How does a binder get a grip on a surface made largely of charged and polar groups, which water already solvates well? That is the problem at this site on the ribonuclease P protein component from Actinomycetaceae, where helices, strands and loops meet. Any polar group buried there needs a partner to repay the water it loses.

Here is the target: MLSSDHRMRRSEDFAAAFSGVRGNSRRLQVAIGENHAADEITGPHPVRVGFAVSKKVGNSVVRHRLTRQLRHIVREKLGELNDGECVVVRAFPAANGSTYAQLTADFDRALHRARKQQTGQRTRRN

And here is our starting nanobody: EVQLVESGGGLVQPGGSLRLSCAASGFELGFRYMSWVRQAPGKGLEWIGVILLSGRTYYNPSLKSLVTISRDNSKNTLYLQMNSLRAEDTATYYCARARSRYGSADEDAYAIWGQGTTVTVSS

In silico complex, binder last:
Amino acid sequence: MLSSDHRMRRSEDFAAAFSGVRGNSRRLQVAIGENHAADEITGPHPVRVGFAVSKKVGNSVVRHRLTRQLRHIVREKLGELNDGECVVVRAFPAANGSTYAQLTADFDRALHRARKQQTGQRTRRN
Amino acid sequence: EVQLVESGGGLVQPGGSLRLSCAASGFELGFRYMSWVRQAPGKGLEWIGVILLSGRTYYNPSLKSLVTISRDNSKNTLYLQMNSLRAEDTATYYCARARSRYGSADEDAYAIWGQGTTVTVSS
């Protein structure tokens, strides 16, 4: 489980993440924003991570299990995230019934795509 | 293995210019906050600046006119351009992976350090 220092609790942190960049995979979206409230005088904050698993994904049992799996994945990958960021992992309906290995691979792919957008490296749109 | 290796240091005359390089391996440096930090002989650490994932840079105000940080993500390399160098710019120059976008003279603000490259400004 994620420690309390890394748990996203504030609605403004969710808004910050969704206002930033987003990377998609088949099962997951990773949204990344920066906490602008800390940009002048506050020191670095631990990265804040939140999860968005809507009713479209499944019933409450499915959603709770999926959220636990995603929390565990992110805990093992905290070293790949940056302090001062707000990161939300959003599950798409395809995440229902997925294995831990599939979710891990999809997290990695979605994170990499989000990072590419932060550097200004974008895939061509059509 | 995660590694940062600085190069390009040496002897330079006052008023001269120098470009330092920092080759990163084991991680994509464009996905991290990256900083240059220097230490003059007998002095503490001095933060020079940071480059964000977007390529935006922030500098120590006292050094801003002297330095430019850039990077080439395709070569996984960070650069420090220094101009109008003076004797007081003699120091060991380090690249470091910063934990955040904020500048700091605290060693613990950096997750990974290079070995450093020495710049000597002398006639």

Residues are numbered sequentially along each chain, without an antibody scheme. Every structure and outcome reflects a computational prediction of the interface, and none is a laboratory measurement. Each round makes substitutions in the best nanobody so far, the parent sequence, and is judged against it.

We begin in CDR2, with phenylalanine in place of Leu53, which rests against the target's Gln118. The variant is predicted to bind far worse. No reliable pose emerges, perhaps because this arrangement cannot accommodate a rigid ring.

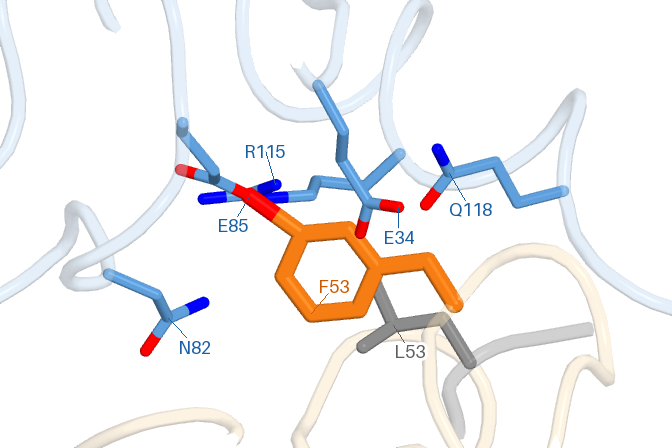
Phenylalanine (orange) in place of Leu53 (gray), with target residues including Asn82, Arg115 and Gln118 in blue. Throughout, dashed lines are the polar contacts of just the one model drawn; the text follows the consensus of the predictions, so the two can differ.

Round two puts asparagine in place of Tyr33 in CDR1 and lysine in place of Arg101 in CDR3. The tyrosine lies against the target's Asn82, and the arginine forms a salt bridge with its Glu34. This pair comes out far behind in the prediction. Without a dependable pose, we cannot divide the blame.

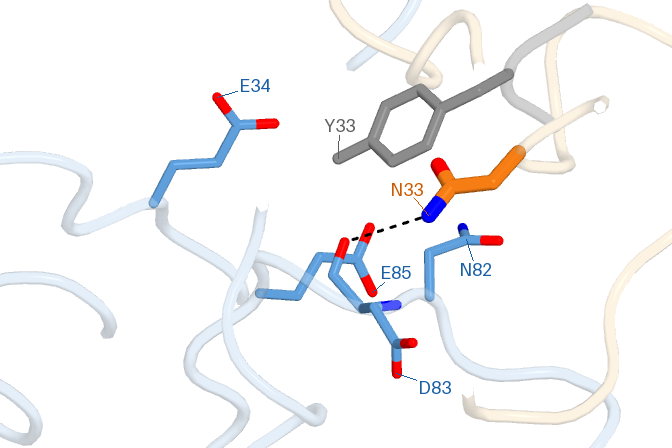
Asparagine in place of Tyr33, with the target's Glu34, Asn82, Asp83 and Glu85.

Next comes phenylalanine in place of Ser54, a CDR2 residue whose backbone hydrogen-bonds to that of the target's Gln118. Predicted binding is much worse. The nanobody's placement becomes uncertain, possibly because of the added bulk.

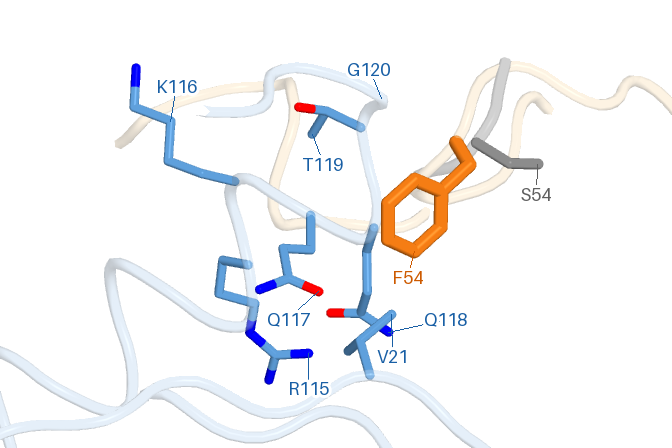
Phenylalanine in place of Ser54, laid onto the earlier pose near the target's Val21 and Gln118.

Round four combines glutamine in place of Leu53 with tyrosine in place of Ser54, changing both residues that meet the target's Gln118. The variant falls far behind in the prediction, with no convincing pose to explain why. The starting design remains the parent sequence.

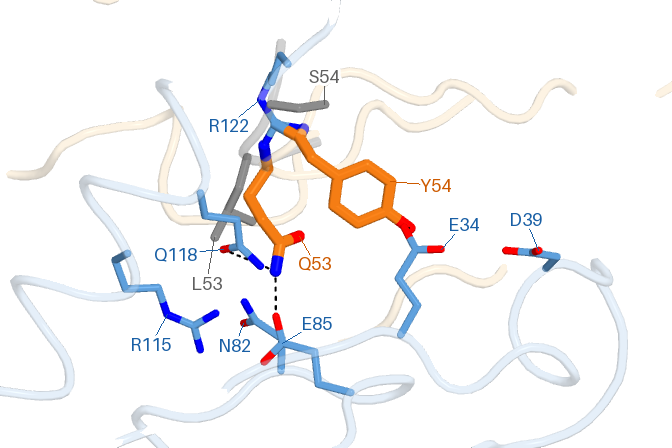
Glutamine in place of Leu53 and tyrosine in place of Ser54, near the target's Glu34, Asn82 and Gln118.

Now take asparagine in place of Tyr33 together with phenylalanine in place of Ser54. The old residues touch the target's Asn82 and Gln118, respectively. This combination is predicted to bind far better, and it becomes the parent sequence.

The pose shifts. Asn33 sits against the target's Asn82, hydrogen-bonds to it through its own backbone, and also bonds to the backbone of Asp83. Phe54 spreads across the target's Val21, Ile32, Gly33, Glu34 and Gln118, a partly nonpolar patch that suits a ring. The nanobody's Glu28 gains a salt bridge to the target's Lys116, while its Leu52 and Leu53 reach Pro44 and Asn82. In exchange, its Arg32, Arg99 and Arg101 let go of the target's Glu80, Asp83 and Glu34, respectively.

Phe54 fares badly while Tyr33 is present, so the smaller asparagine probably permits a pose in which the ring finds room. We have no variant with Asn33 alone to show what it does unaided.

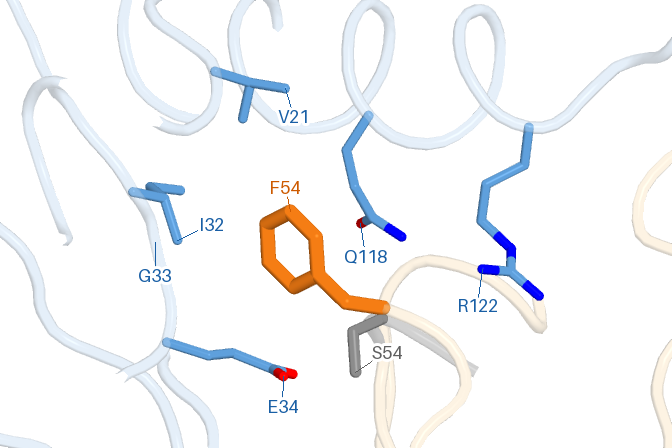
Phenylalanine in place of Ser54, with the old binder laid onto the new pose by the target's Val21, Ile32, Gly33, Glu34 and Gln118.

Round six tries leucine in place of Arg99, a CDR3 residue that now has no consistent target contact. It comes out far behind in the prediction. Leucine only grazes the target's Asp83, and the nanobody's Arg32 actually gains interactions with Glu80, including a salt bridge. The contacts do not explain this loss.

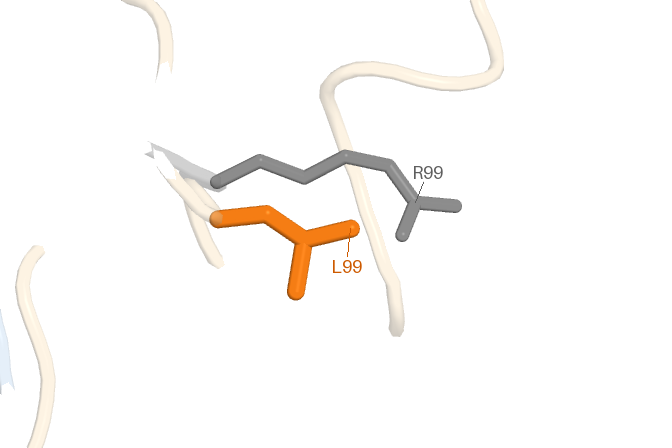
Leucine in place of Arg99, with no target residue close enough to draw.

What about alanine in place of Glu28, the CDR1 partner of the target's Lys116? The variant is predicted to bind much worse, and it has no trustworthy pose. Alanine cannot form the salt bridge, which suggests that this charge pair helps position the loop.

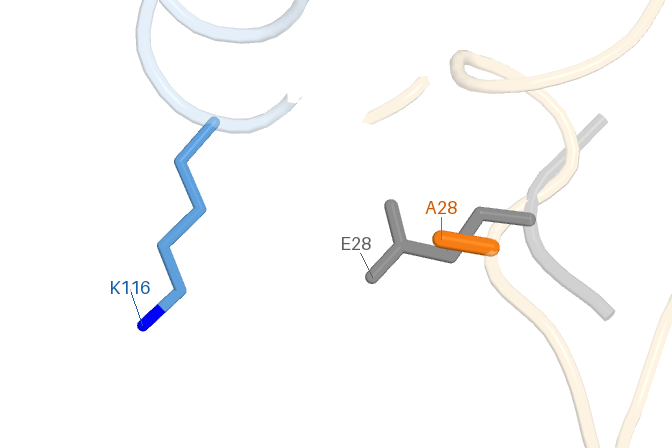
Alanine in place of Glu28, beside the target's Lys116.

Round eight puts tyrosine in place of Phe31. This CDR1 residue lies against the target's helical His112, Arg115, Lys116 and Thr119, and its backbone bonds to Asn82. The prediction puts the variant far behind. The backbone bond survives, but packing against His112 and Lys116 disappears, as does the salt bridge from the nanobody's Glu28. The extra hydroxyl seems to fit poorly against this helix.

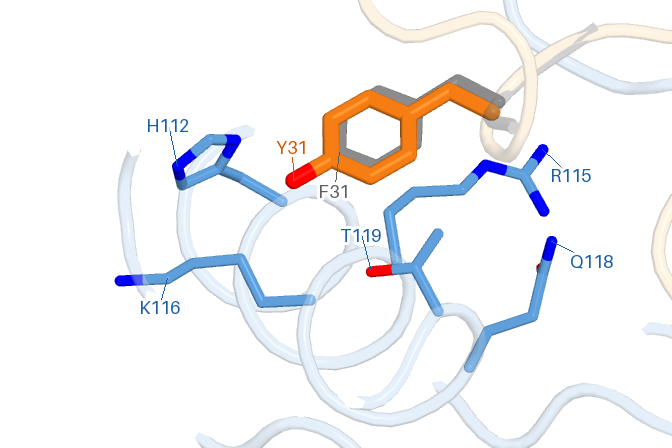
Tyrosine in place of Phe31, among the target's His112, Arg115, Lys116 and Thr119.

We turn to phenylalanine in place of Leu53, which in this parent touches the target's Asn82 and Gln118. It comes out far ahead in the prediction and joins Asn33 and Phe54 in the parent sequence. The ring rests against the target's Arg115 and Gln118, while the nanobody's Tyr58 loses contact with Thr42. An aromatic face can pair well with the flat ends of arginine and glutamine. Since the same substitution loses in round one, its benefit apparently depends on the new neighbors and shifted pose.

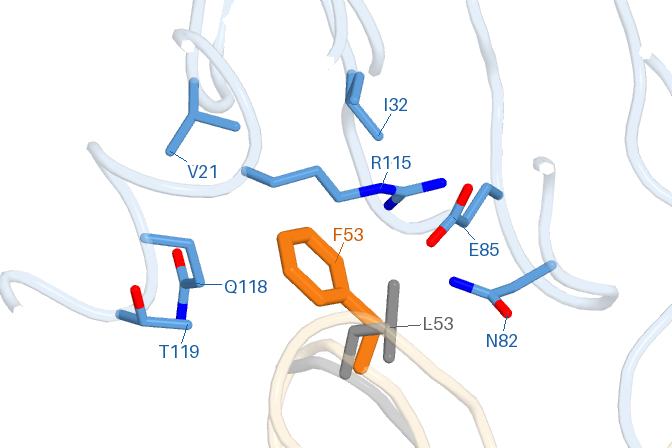
Phenylalanine in place of Leu53, near the target's Asn82, Arg115 and Gln118.

Round ten introduces lysine in place of Asn33, which hydrogen-bonds to the target's Asn82 and Asp83. Binding is predicted to be far worse, and no clear pose forms. A long, charged side chain is probably a poor match for this close approach to the target's backbone.

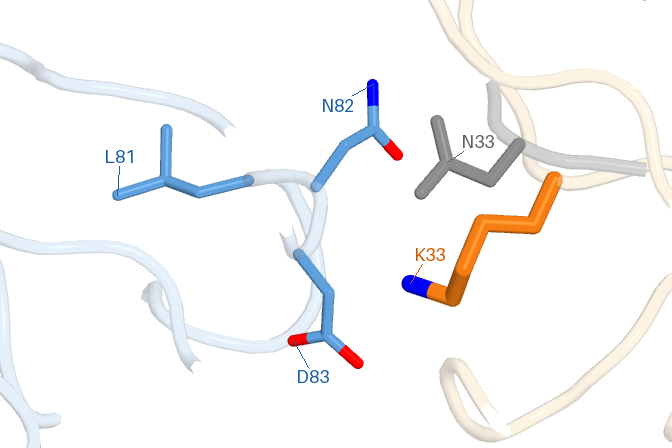
Lysine in place of Asn33, with the target's Leu81, Asn82 and Asp83.

Next we have serine in place of Phe31 and glutamine in place of Phe54. One ring covers the target's helix around Arg115, and the other its strand from Ile32 to Glu34, plus Gln118. The pair lands far behind in the prediction and cannot be placed reliably. Lost aromatic packing is a plausible cause, though the two effects cannot be separated.

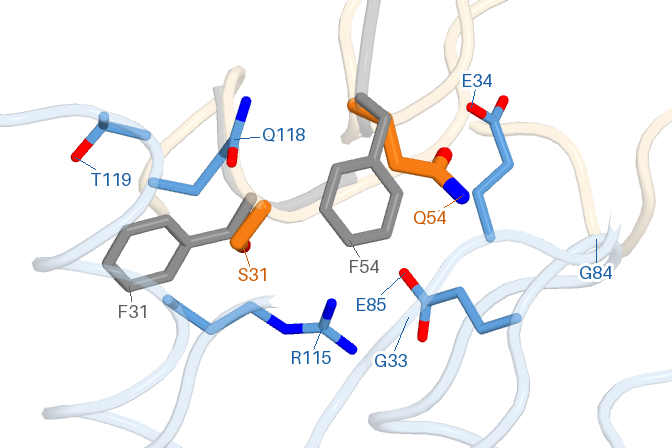
Serine in place of Phe31 and glutamine in place of Phe54, laid onto the earlier pose near the target's Gly33, Glu34, Arg115 and Thr119.

Round twelve tests methionine in place of Phe53, the ring against the target's Arg115 and Gln118. This variant is predicted to bind far worse. Methionine touches the same residues, and the nanobody's Tyr58 adds a hydrogen bond to the target's Asp39, so the contacts alone give no explanation. Perhaps a flexible chain cannot supply what a flat ring does.

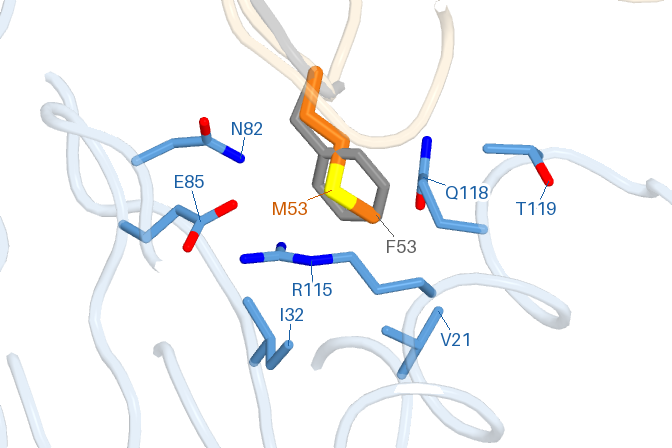
Methionine in place of Phe53, near the target's Arg115 and Gln118.

Consider serine in place of Asn33, with arginine in place of Tyr58 in CDR2. The asparagine engages the target's Asn82 and Asp83, and the tyrosine leans on its loop at Glu40 and Pro44. The variant comes out behind in the prediction. Serine keeps only the backbone bond to Asn82, arginine makes a salt bridge with the target's Asp39, and the nanobody's Leu52 leaves Pro44. The new charge pair apparently fails to cover the losses, although either substitution could be responsible.

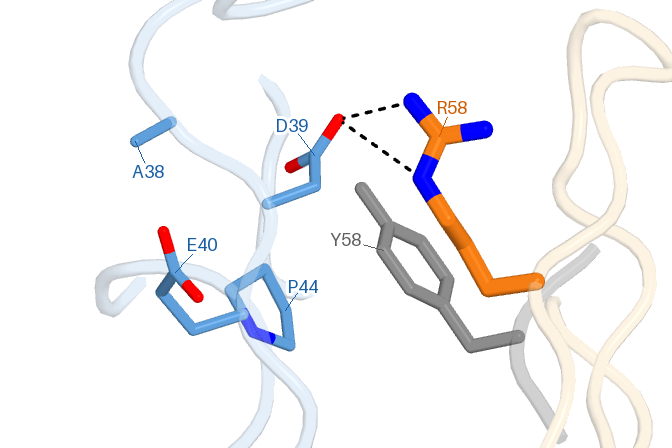
Arginine in place of Tyr58, with the target's Ala38, Asp39, Glu40 and Pro44.

Round fourteen puts glutamate in place of Phe53, next to the target's Arg115 and Gln118. Predicted binding is much worse, with no settled pose. You might expect a salt bridge to Arg115, but losing the ring and burying a charge near the target's Glu85 may cost more.

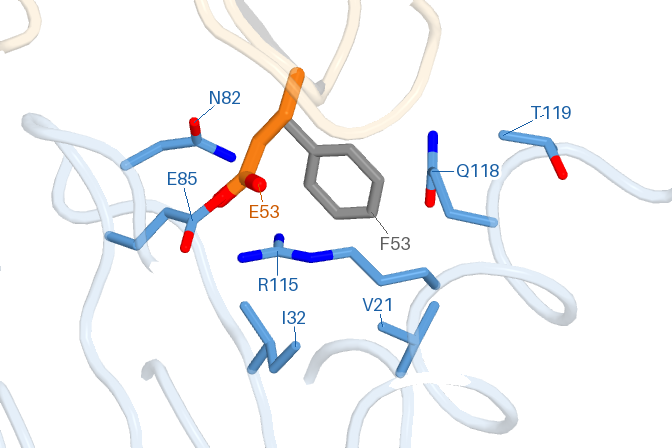
Glutamate in place of Phe53, laid onto the earlier pose by the target's Glu85, Arg115 and Gln118.

Then comes tryptophan in place of Asn33, the partner of the target's Asn82 and Asp83. It trails far behind in the prediction and yields no credible pose. The large ring likely crowds a spot that suits a small amide.

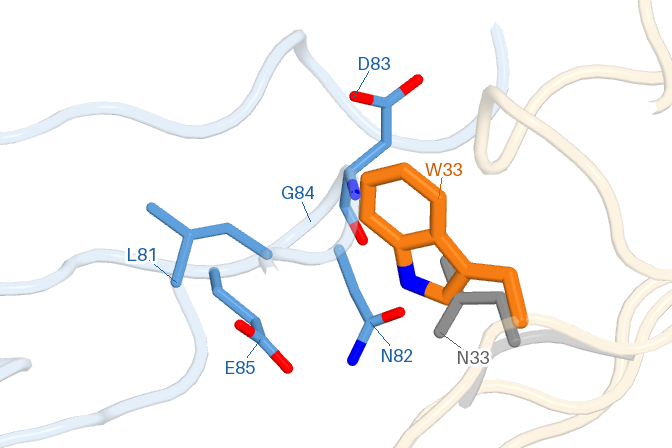
Tryptophan in place of Asn33, laid onto the earlier pose by the target's Leu81 through Glu85.

Round sixteen pairs tyrosine in place of Gly30 with threonine in place of Phe53. The CDR1 glycine just brushes the target's Thr119, while the ring meets Arg115 and Gln118. The result is predicted to bind worse. The pose shifts, with Tyr30 settling against Thr119 as the nanobody's Phe31 loses that contact. Thr53 touches the target's Asn82 and hydrogen-bonds to Glu85 and Gln118. These gains seem not to replace the lost packing, but neither substitution is tested alone.

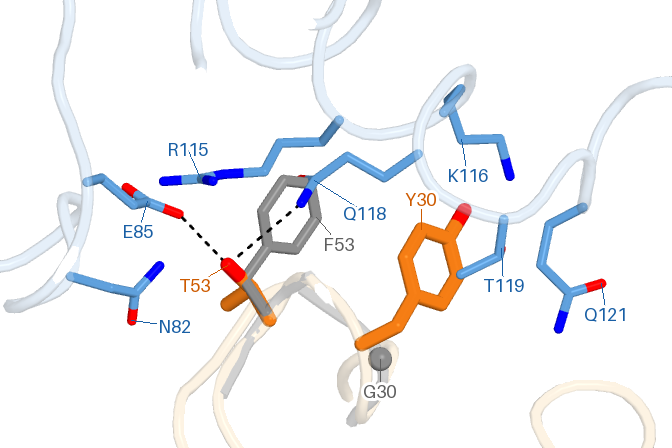
Tyrosine in place of Gly30 and threonine in place of Phe53, with the target's Asn82, Glu85, Gln118 and Thr119.

The best design overall is therefore the one from round nine, carrying Asn33, Phe53 and Phe54. It is predicted to bind far better than the start, and its interface is modelled with confidence.

Here is its sequence: EVQLVESGGGLVQPGGSLRLSCAASGFELGFRNMSWVRQAPGKGLEWIGVILFFGRTYYNPSLKSLVTISRDNSKNTLYLQMNSLRAEDTATYYCARARSRYGSADEDAYAIWGQGTTVTVSS

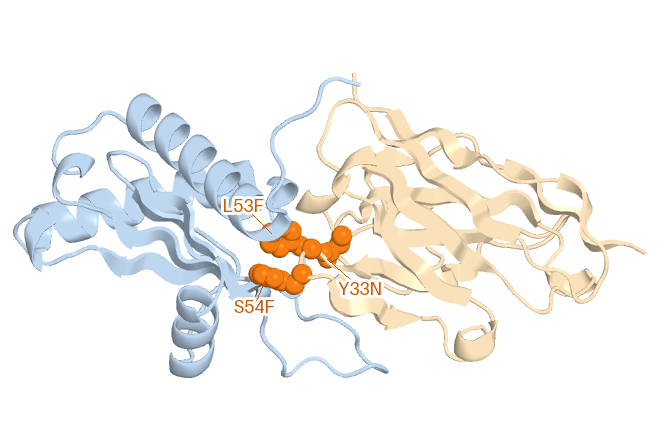
The whole final complex, with the target pale blue, the nanobody pale orange and the side chains that differ from the start as orange spheres.

So what does this target want? The predictions favor three phenylalanines on the binder: Phe31 against the target's helix from His112 to Thr119, Phe53 against its Arg115 and Gln118, and Phe54 across its strand from Ile32 to Glu34. The two CDR2 rings are favored only in designs that also have the compact, hydrogen-bonding Asn33 facing the target's Asn82 and Asp83. Around this core, the predictions favor keeping the binder's acidic Glu28 opposite the target's Lys116, and keeping its Arg99, for reasons the contacts do not reveal. The binder's Leu52, Tyr58 and Tyr102 cover the target's loop around Pro44, though their individual worth is untested.

The predictions argue against long or bulky side chains at binder position 33, an added hydroxyl at 31, and flexible or acidic replacements for the ring at 53. They also warn against judging a substitution apart from its neighbors, because the same ring can lose in one pose and win in another.